# Mutating a helical minibinder against a DUF7793 protein

The target is a DUF7793 domain-containing protein from Flavobacteriales: MFFVEMPLIEHNKFSIDLIDNNFISLVINEGETIEAEDIHEIYAGYKLLVGENDYVVAVYANPFSSMSKKAREIAANEYSSPKRRKVALISNNLSHVIILSFFMNVNRPKTPIKIFKNEADAHAWLRT

The starting minibinder has 64 residues: MIRREDRGRYSPEEFALYMLREKIARRLASPGLSPEQREELEEILRRAAARLREHAEARARRAQ

The predicted pose of the binder on its target:
């Protein structure tokens, strides 16, 4: 179970914070599905926190969290940006592995995305 | 300072921006910030303030 105390941006389905300069954490709450309009709010939050700088994102996916087909399409197409250098998905859940595999094969996002079971490996990769 | 009972008087985006400013102010008061971390937080504060000014201008236009 992933949780950030007093995150900079808090929503009923997710929270967004900074781990370090231009290093975003996104926590998706247990049982929540990110829909199309949620993805717009997430990216508006990113822009508030990092402006026009290059950045990386650590996504902490809690149990039973998911992302709708339409939200995946918007993330891959409308919000494709070279400024987002890397995204790490942190999860021990097979469902998130399957969702990411489907996203990579069908939506073919341009940002490098990897899934990790532990935070330390994810952070090491994001900093490369 | 936006109080919770005043939430219905502001758009959800405005409320979120006010809360963001408050959270940044708390972090800027904390010890141990590097100059780079302080500058990043101050830039976020400026962006949040600019967005709030946009909302205030839009509100004033609707009242005309």
């Amino acid at each position: 179970m992933f949780f950030v105390e007093m995150p900079l941006i808090e929503h009923n389905k997710f929270s967004i914070d900074l781990i370090d300069n231009n290093f975003i954490s996104l926590v998706i709450n247990e049982g929540e599905t990110i829909e199309a309009e949620d993805i717009h709010e997430i990216y508006a939050g990113y822009k508030l926190l990092v402006g026009e700088n290059d950045y990386v994102v650590a996504v902490y996916a809690n149990p039973f969290s998911s992302m709708s087909k339409k939200a995946r399409e918007i993330a891959a197409n409308e919000y494709s940006s070279p400024k987002r250098r890397k995204v790490a998905l942190i999860s021990n859940n097979l469902s998130h592995v399957i969702i990411l595999s489907f996203f990579m094969n069908v939506n073919r996002p341009k940002t490098p995305i990897k899934i990790f079971k532990n935070e330390a490996d994810a952070h090491a990769w994001l900093r490369t | 300072m936006i109080r919770r009972e005043d939430r219905g008087r502001y758009s959800p985006e405005e409320f979120a921006l006010y809360m963001l400013r408050e959270k940044i102010a708390r972090r800027l008061a904390s010890p141990g910030l590097s100059p780079e971390q302080r500058e990043e937080l101050e830039e976020i504060l400026r962006r949040a303030a600019a967005r709030l000014r946009e909302h205030a201008e839009a509100r004033a236009r609707r009242a005309q």

The site has two hydrophobic footholds, one around target Leu8 and Ile9, the other at Leu48 and Leu49 near the end of a helix. Around them lie accessible backbone groups, the acidic Glu10, Asp17 and Asp20, and a loop bearing Asn21 and Asn22. The binder presents Leu17, Leu20, Lys23 and Arg27 from helix 2, and Glu40, Ile44 and Arg47 from helix 3.

All structures and binding effects here are computed predictions, not measurements. Each trial mutates the incumbent, the best design so far.

## Trial 1: Q37E + A48V

The Q37E + A48V variant is predicted to lose much of its affinity. In the starting design, these helix 3 residues only graze the target, Gln37 at Asn21 and Ala48 at Leu48. The variant has no reliable bound structure, and such light contacts do not explain why. Repulsion between the new glutamate and nearby target Asp20 is one possibility. The starting design stays.

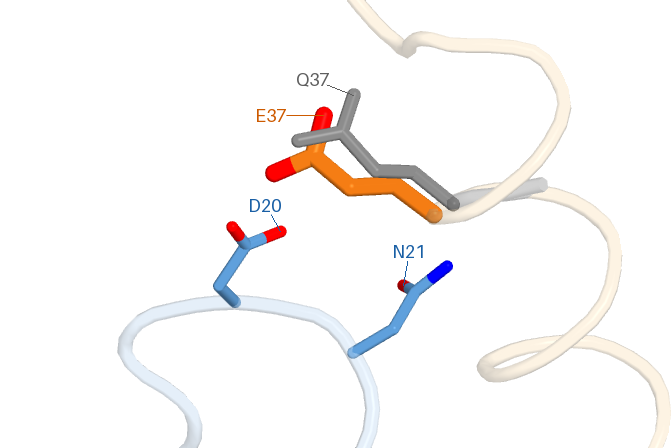
Q37E is overlaid on the earlier pose near target Asp20 and Asn21, with the old side chain gray, the new one orange and target residues blue. These views use one predicted model apiece and draw its polar contacts as dashes; the text follows the consensus of the predictions, so the two can differ.

## Trial 2: E22D + K23R + A25L + A63Q

Against the incumbent, E22D + K23R + A25L + A63Q ranks higher for predicted binding. Of these positions, only 23, on helix 2, makes sustained contact. Like the lysine, Arg23 hydrogen-bonds to the backbone of target Pro7, lies against Leu8 and forms a salt bridge with Glu10, but it also reaches Met6. Its broad guanidinium group plausibly adds packing while preserving the charge, though the other mutations may contribute. All four are carried forward.

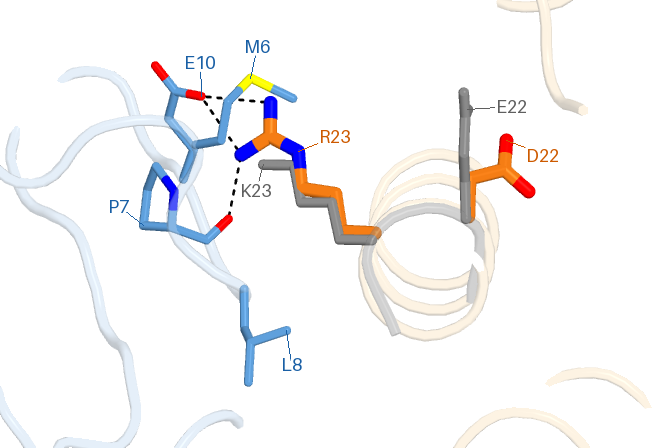
K23R and E22D are shown with target Met6, Pro7, Leu8 and Glu10.

## Trial 3: L20M + A48V

With L20M + A48V, the binder is expected to bind better. Binder Leu20 rests on target Leu8 and Leu48, whereas Met20 spans Ile9, Leu48 and Leu49. A flexible, unbranched chain may fit more easily between the two footholds. Binder Val48 now brushes target Leu48, while binder Leu17 loses its contact there.

Both mutations are kept, and the credit cannot be divided. Since A48V is acceptable here, suspicion in trial 1 leans toward Q37E, although the backgrounds differ.

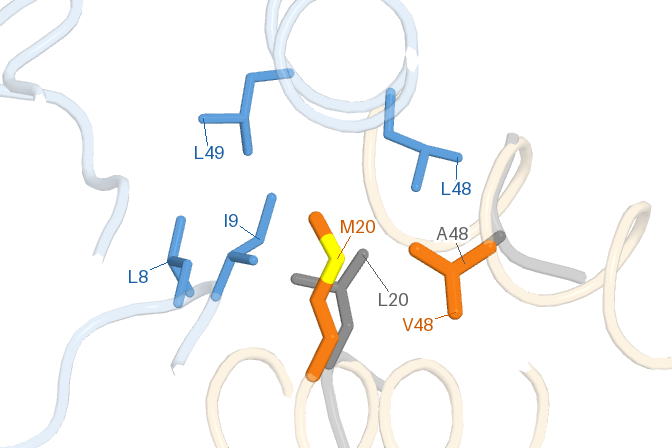
L20M and A48V are shown with target Leu8, Ile9, Leu48 and Leu49.

## Trial 4: M20F + R51M

Modeled engagement by the M20F + R51M variant wanes sharply. Phe20 still meets target Ile9 but trades the leucine pair for Glu41, Ala44 and Gly45. On helix 3, Met51 lies against target Lys47 and Leu48, where arginine only skimmed Leu48.

The whole binder shifts: its Arg7 and Pro12 find new partners, while its Arg23 loses packing and its hydrogen bond to target Pro7. The rigid ring may be too bulky for methionine's place. Neither mutation is kept.

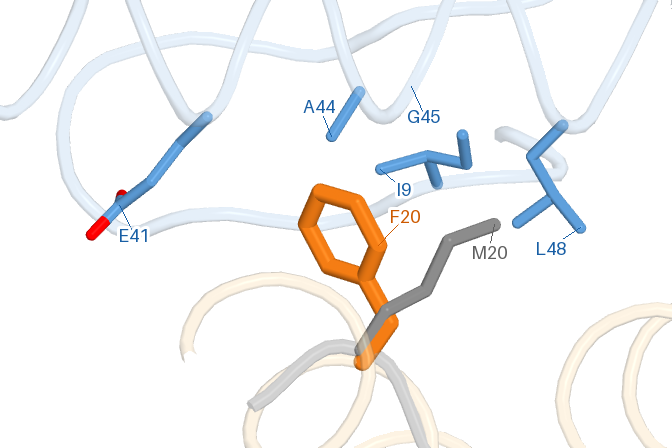
M20F is shown with target Ile9, Glu41, Ala44, Gly45 and Leu48, with the old binder overlaid on the new pose.

## Trial 5: M20L + I24V + I44K + R47E

Modeling suggests that with M20L + I24V + I44K + R47E the binder loses a great deal of affinity. Binder Arg47 hydrogen-bonds to the backbone of target Leu48 and Leu49, but Glu47 makes no lasting contact. Carbonyls at a helix end welcome a positively charged donor, so this reversal is a likely culprit.

Meanwhile, Lys44 exchanges packing against target Leu49 for a backbone hydrogen bond, Leu20 contacts target Leu8 instead of Ile9, and position 24 remains marginal. The incumbent stands.

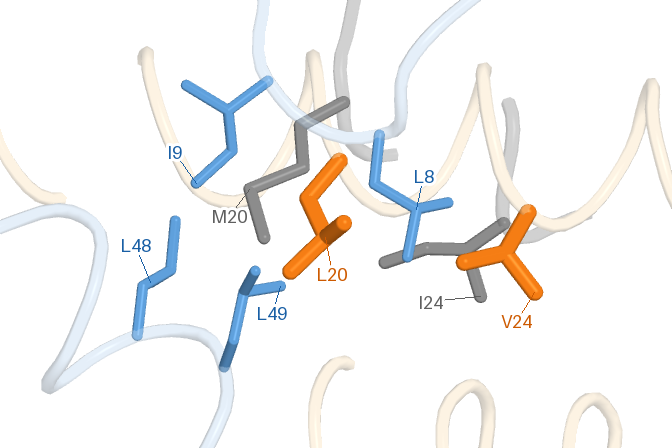
M20L and I24V are shown with target Leu8, Ile9, Leu48 and Leu49.

## Trial 6: I24Q + R27L

The I24Q + R27L variant is predicted to suffer a large loss of affinity. Binder Arg27 hydrogen-bonds to the backbone of target Met6, leans on Leu8 and pairs with Asp17. Leucine can make neither polar interaction and sits against target Glu10. Gln24 gains a hydrogen bond to the backbone of target Leu8, but the binder moves, and its Met20 and Arg23 both lose contacts. Either mutation could drive the displacement, and both are dropped.

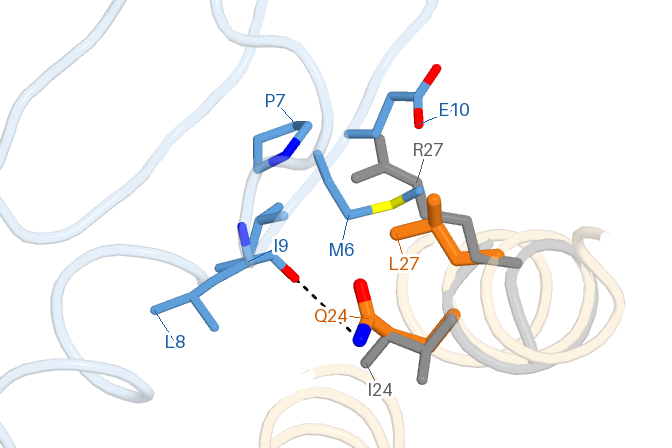
R27L and I24Q are shown with target Met6 through Glu10, with the old binder overlaid on the new pose.

## Trial 7: I24V + E40Q

Compared with the incumbent, I24V + E40Q ranks higher for computed binding. Gln40 retains glutamate's packing against target Leu18 and Asn21, and adds hydrogen bonds to the Asn22 side chain and the backbones of Asn22 and Leu49. An amide can donate as well as accept, and it removes a negative charge near target Asp20.

The backbone of binder Glu36 also gains a hydrogen bond to target Asn21. Val24, like isoleucine, hardly touches target Leu8, so E40Q is the likelier cause, though it is not tested alone. Both mutations join the incumbent.

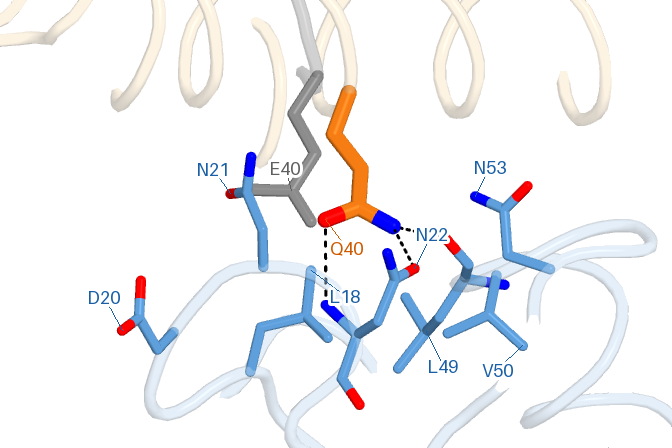
E40Q is shown with target Leu18, Asp20, Asn21, Asn22, Leu49, Val50 and Asn53.

## Trial 8: R27N + R47M

Predicted engagement by the R27N + R47M variant falls steeply, and no credible pose emerges. In the incumbent, Arg27 pairs with target Asp17, and Arg47 hydrogen-bonds to the backbone of target Lys47, Leu48 and Leu49. Asparagine is short and neutral, and methionine's side chain has no donor, so both helices probably lose their grip together. The pair is discarded.

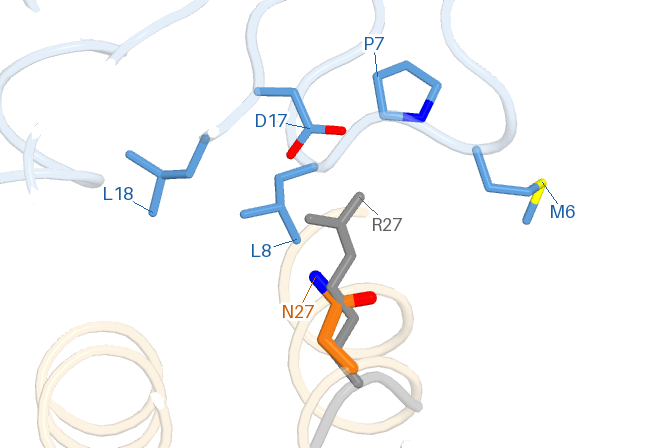
R27N is overlaid on the earlier pose beside target Met6, Pro7, Leu8, Asp17 and Leu18.

## Trial 9: R23F + E36Y

If R23F + E36Y is made, the binder is expected to bind far worse. The variant cannot be placed with confidence, so we can reason only from the old contacts. Phe23 cannot reproduce arginine's salt bridge to target Glu10 or its hydrogen bond to Pro7. Binder Glu36 meets target Asn21 through its backbone, which tyrosine could in principle preserve, though the bulk might interfere. The incumbent is unchanged.

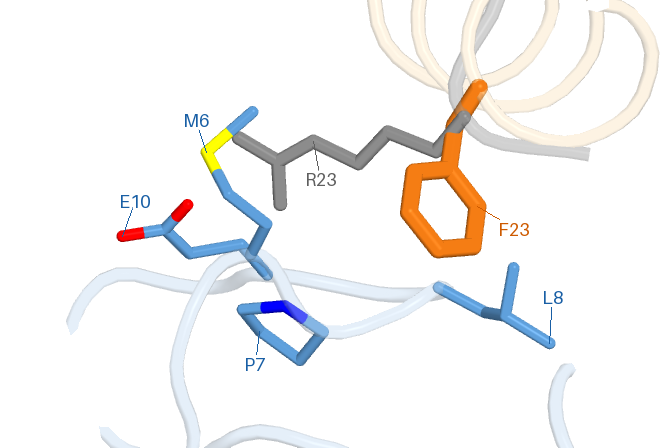
R23F is overlaid on the earlier pose beside target Met6, Pro7, Leu8 and Glu10.

## Trial 10: R27V + I44T

Modeling suggests that with R27V + I44T the binder roughly retains its affinity. Val27 gives up arginine's contacts and meets target Phe2. Thr44 preserves the packing against target Leu49 and adds a hydrogen bond to its backbone. Elsewhere, binder Gln37 gains a hydrogen bond to target Asp20, while binder Gln40 loses its contacts with target Leu18 and Leu49.

Gains and losses may cancel, and Arg27 is evidently replaceable in this combination. With no advantage, the variant is not adopted.

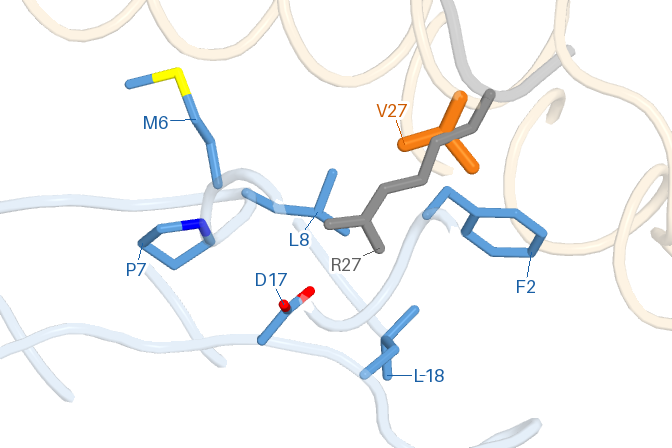
R27V is shown with target Phe2, Met6, Pro7, Leu8, Asp17 and Leu18.

## Trial 11: E43H + R51E

The E43H + R51E variant is predicted to keep about the incumbent's affinity. Both helix 3 positions are peripheral. His43 loses a glancing contact with target Asn53, and Glu51 grazes target Leu48 as arginine does. That probably explains why even a charge reversal is tolerated. The incumbent stays.

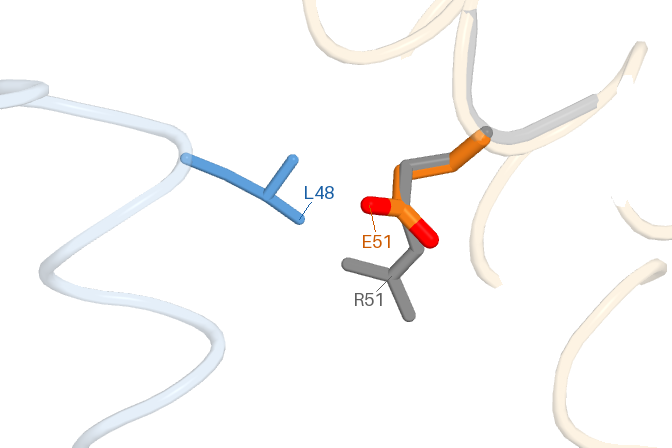
R51E is shown beside target Leu48.

## Trial 12: M20E + R47D

Benchmarked against the incumbent, M20E + R47D ranks far lower for predicted binding, and it yields no dependable complex. In the existing pose, Glu20 would put a charge among target Ile9, Leu48 and Leu49, while Asp47 would face backbone carbonyls with no side-chain hydrogen to donate. Either mismatch could be enough, and neither mutation is retained.

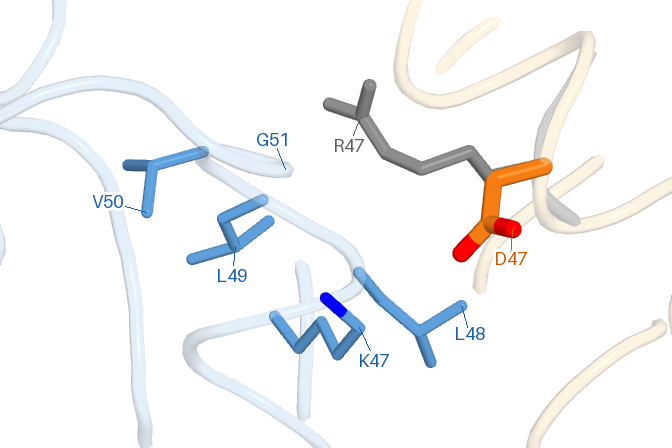
R47D is overlaid on the earlier pose beside target Lys47 through Gly51.

## Trial 13: R23I + E36N + Q37R + R51K

With R23I + E36N + Q37R + R51K, the binder is expected to bind worse. The pose changes, with Ile23 leaving arginine's partners for target Ile9 and His11, and Asn36 losing the link to target Asn21. Arg37 forms salt bridges with target Glu5 and Asp17, and Lys51 settles against target Leu48.

These additions apparently fail to compensate, as binder Arg27 loses target Asp17 and Leu8, and binder Met20 loses target Leu49. The set is dropped.

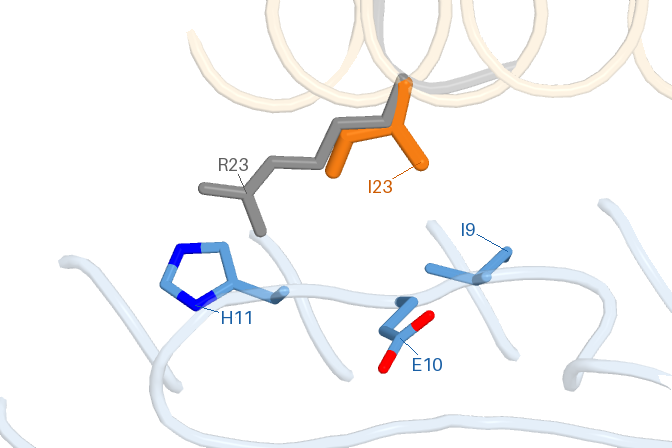
R23I is shown with target Ile9, Glu10 and His11, with the old binder overlaid on the new pose.

## Trial 14: R23M + R27S + E43D + V48I

Computed engagement by the R23M + R27S + E43D + V48I variant weakens greatly, leaving no trustworthy pose. Binder positions 43 and 48 make only faint contacts in the incumbent. The likelier cause is the removal of both interface arginines on helix 2, with their salt bridges to target Glu10 and Asp17. Nothing is carried forward.

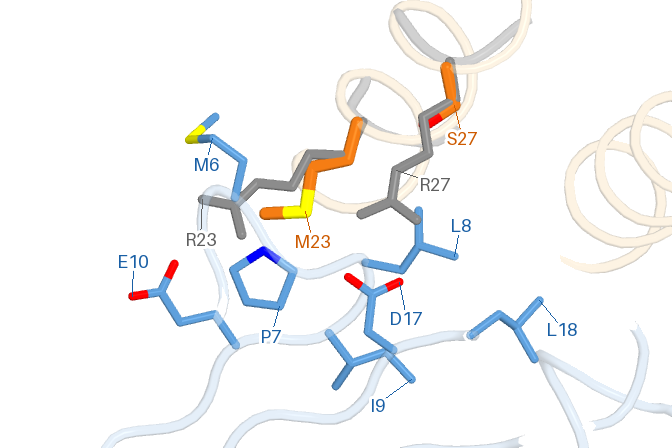
R23M and R27S are overlaid on the earlier pose beside target Met6 through Glu10, Asp17 and Leu18.

## Trial 15: R23V + E36D + Q40E + R47S

Modeling suggests that R23V + E36D + Q40E + R47S costs the binder much of its affinity. No convincing complex forms. Val23 cannot pair with target Glu10, Glu40 lacks the amide that bonds to target Asn22 and Leu49, and Ser47 is probably too short to reach the target's helix end. Their effects cannot be separated from each other or from shortening binder Glu36. The incumbent holds.

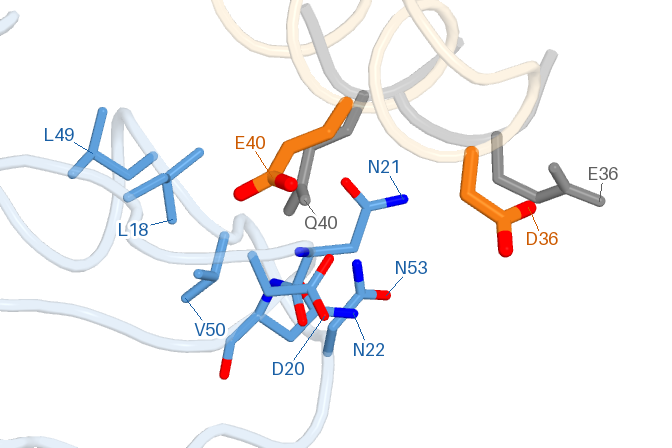
Q40E and E36D are overlaid on the earlier pose near target Leu18, Asp20, Asn21, Asn22 and Leu49.

## Trial 16: M20F + V24W

The M20F + V24W variant is predicted to lose affinity heavily, and its placement is uncertain. Two large rings, one helical turn apart, replace the methionine bridging the footholds and the small valine beside target Leu8. Crowding is a reasonable inference, consistent with the displacement that accompanies Phe20 in trial 4. Both mutations are rejected.

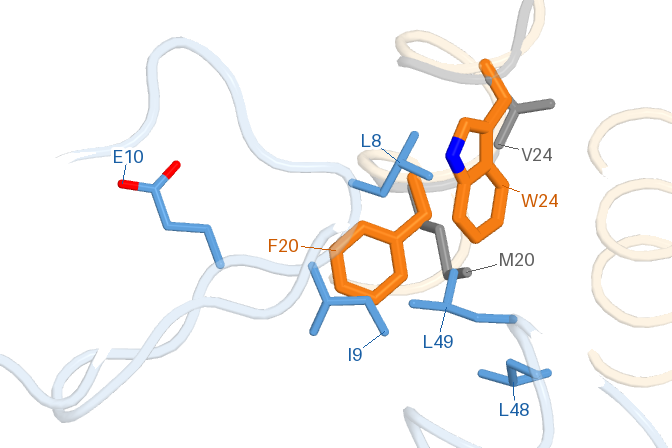
M20F and V24W are overlaid on the earlier pose beside target Leu8, Ile9, Glu10, Leu48 and Leu49.

## The final design

The best design comes from trial 7 and carries L20M + E22D + K23R + I24V + A25L + E40Q + A48V + A63Q. Its interface is confidently modeled, and its predicted binding is far better than the starting design's.

Its sequence is: MIRREDRGRYSPEEFALYMMRDRVLRRLASPGLSPEQREQLEEILRRVAARLREHAEARARRQQ

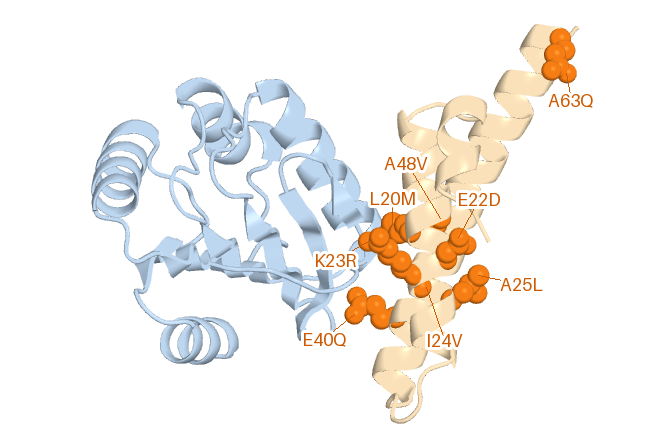
The final complex shows the target in pale blue and the binder in pale orange, with side chains that differ from the start as orange spheres.

## What this target wants

Mutations always come in groups here, so individual preferences are inferences. On binder helix 2, the predictions favor a flexible hydrophobic Met20 between target Ile9, Leu48 and Leu49, and Arg23 joining target Glu10 to the Pro7 backbone. Binder Arg27 pairs with target Asp17, although valine does about as well alongside Thr44.

On helix 3, they favor a neutral amide at 40 for the target's asparagine loop, a compact branched residue at 44 against target Leu49, and Arg47 donating hydrogen bonds to the target's helix end. Binder positions 43 and 51 appear more forgiving.

The predictions disfavor aromatic bulk or negative charge at binder position 20, and every tested combination that strips the positive charge from 23 or 47. New contacts that come with a displaced binder never make up for those lost in these models.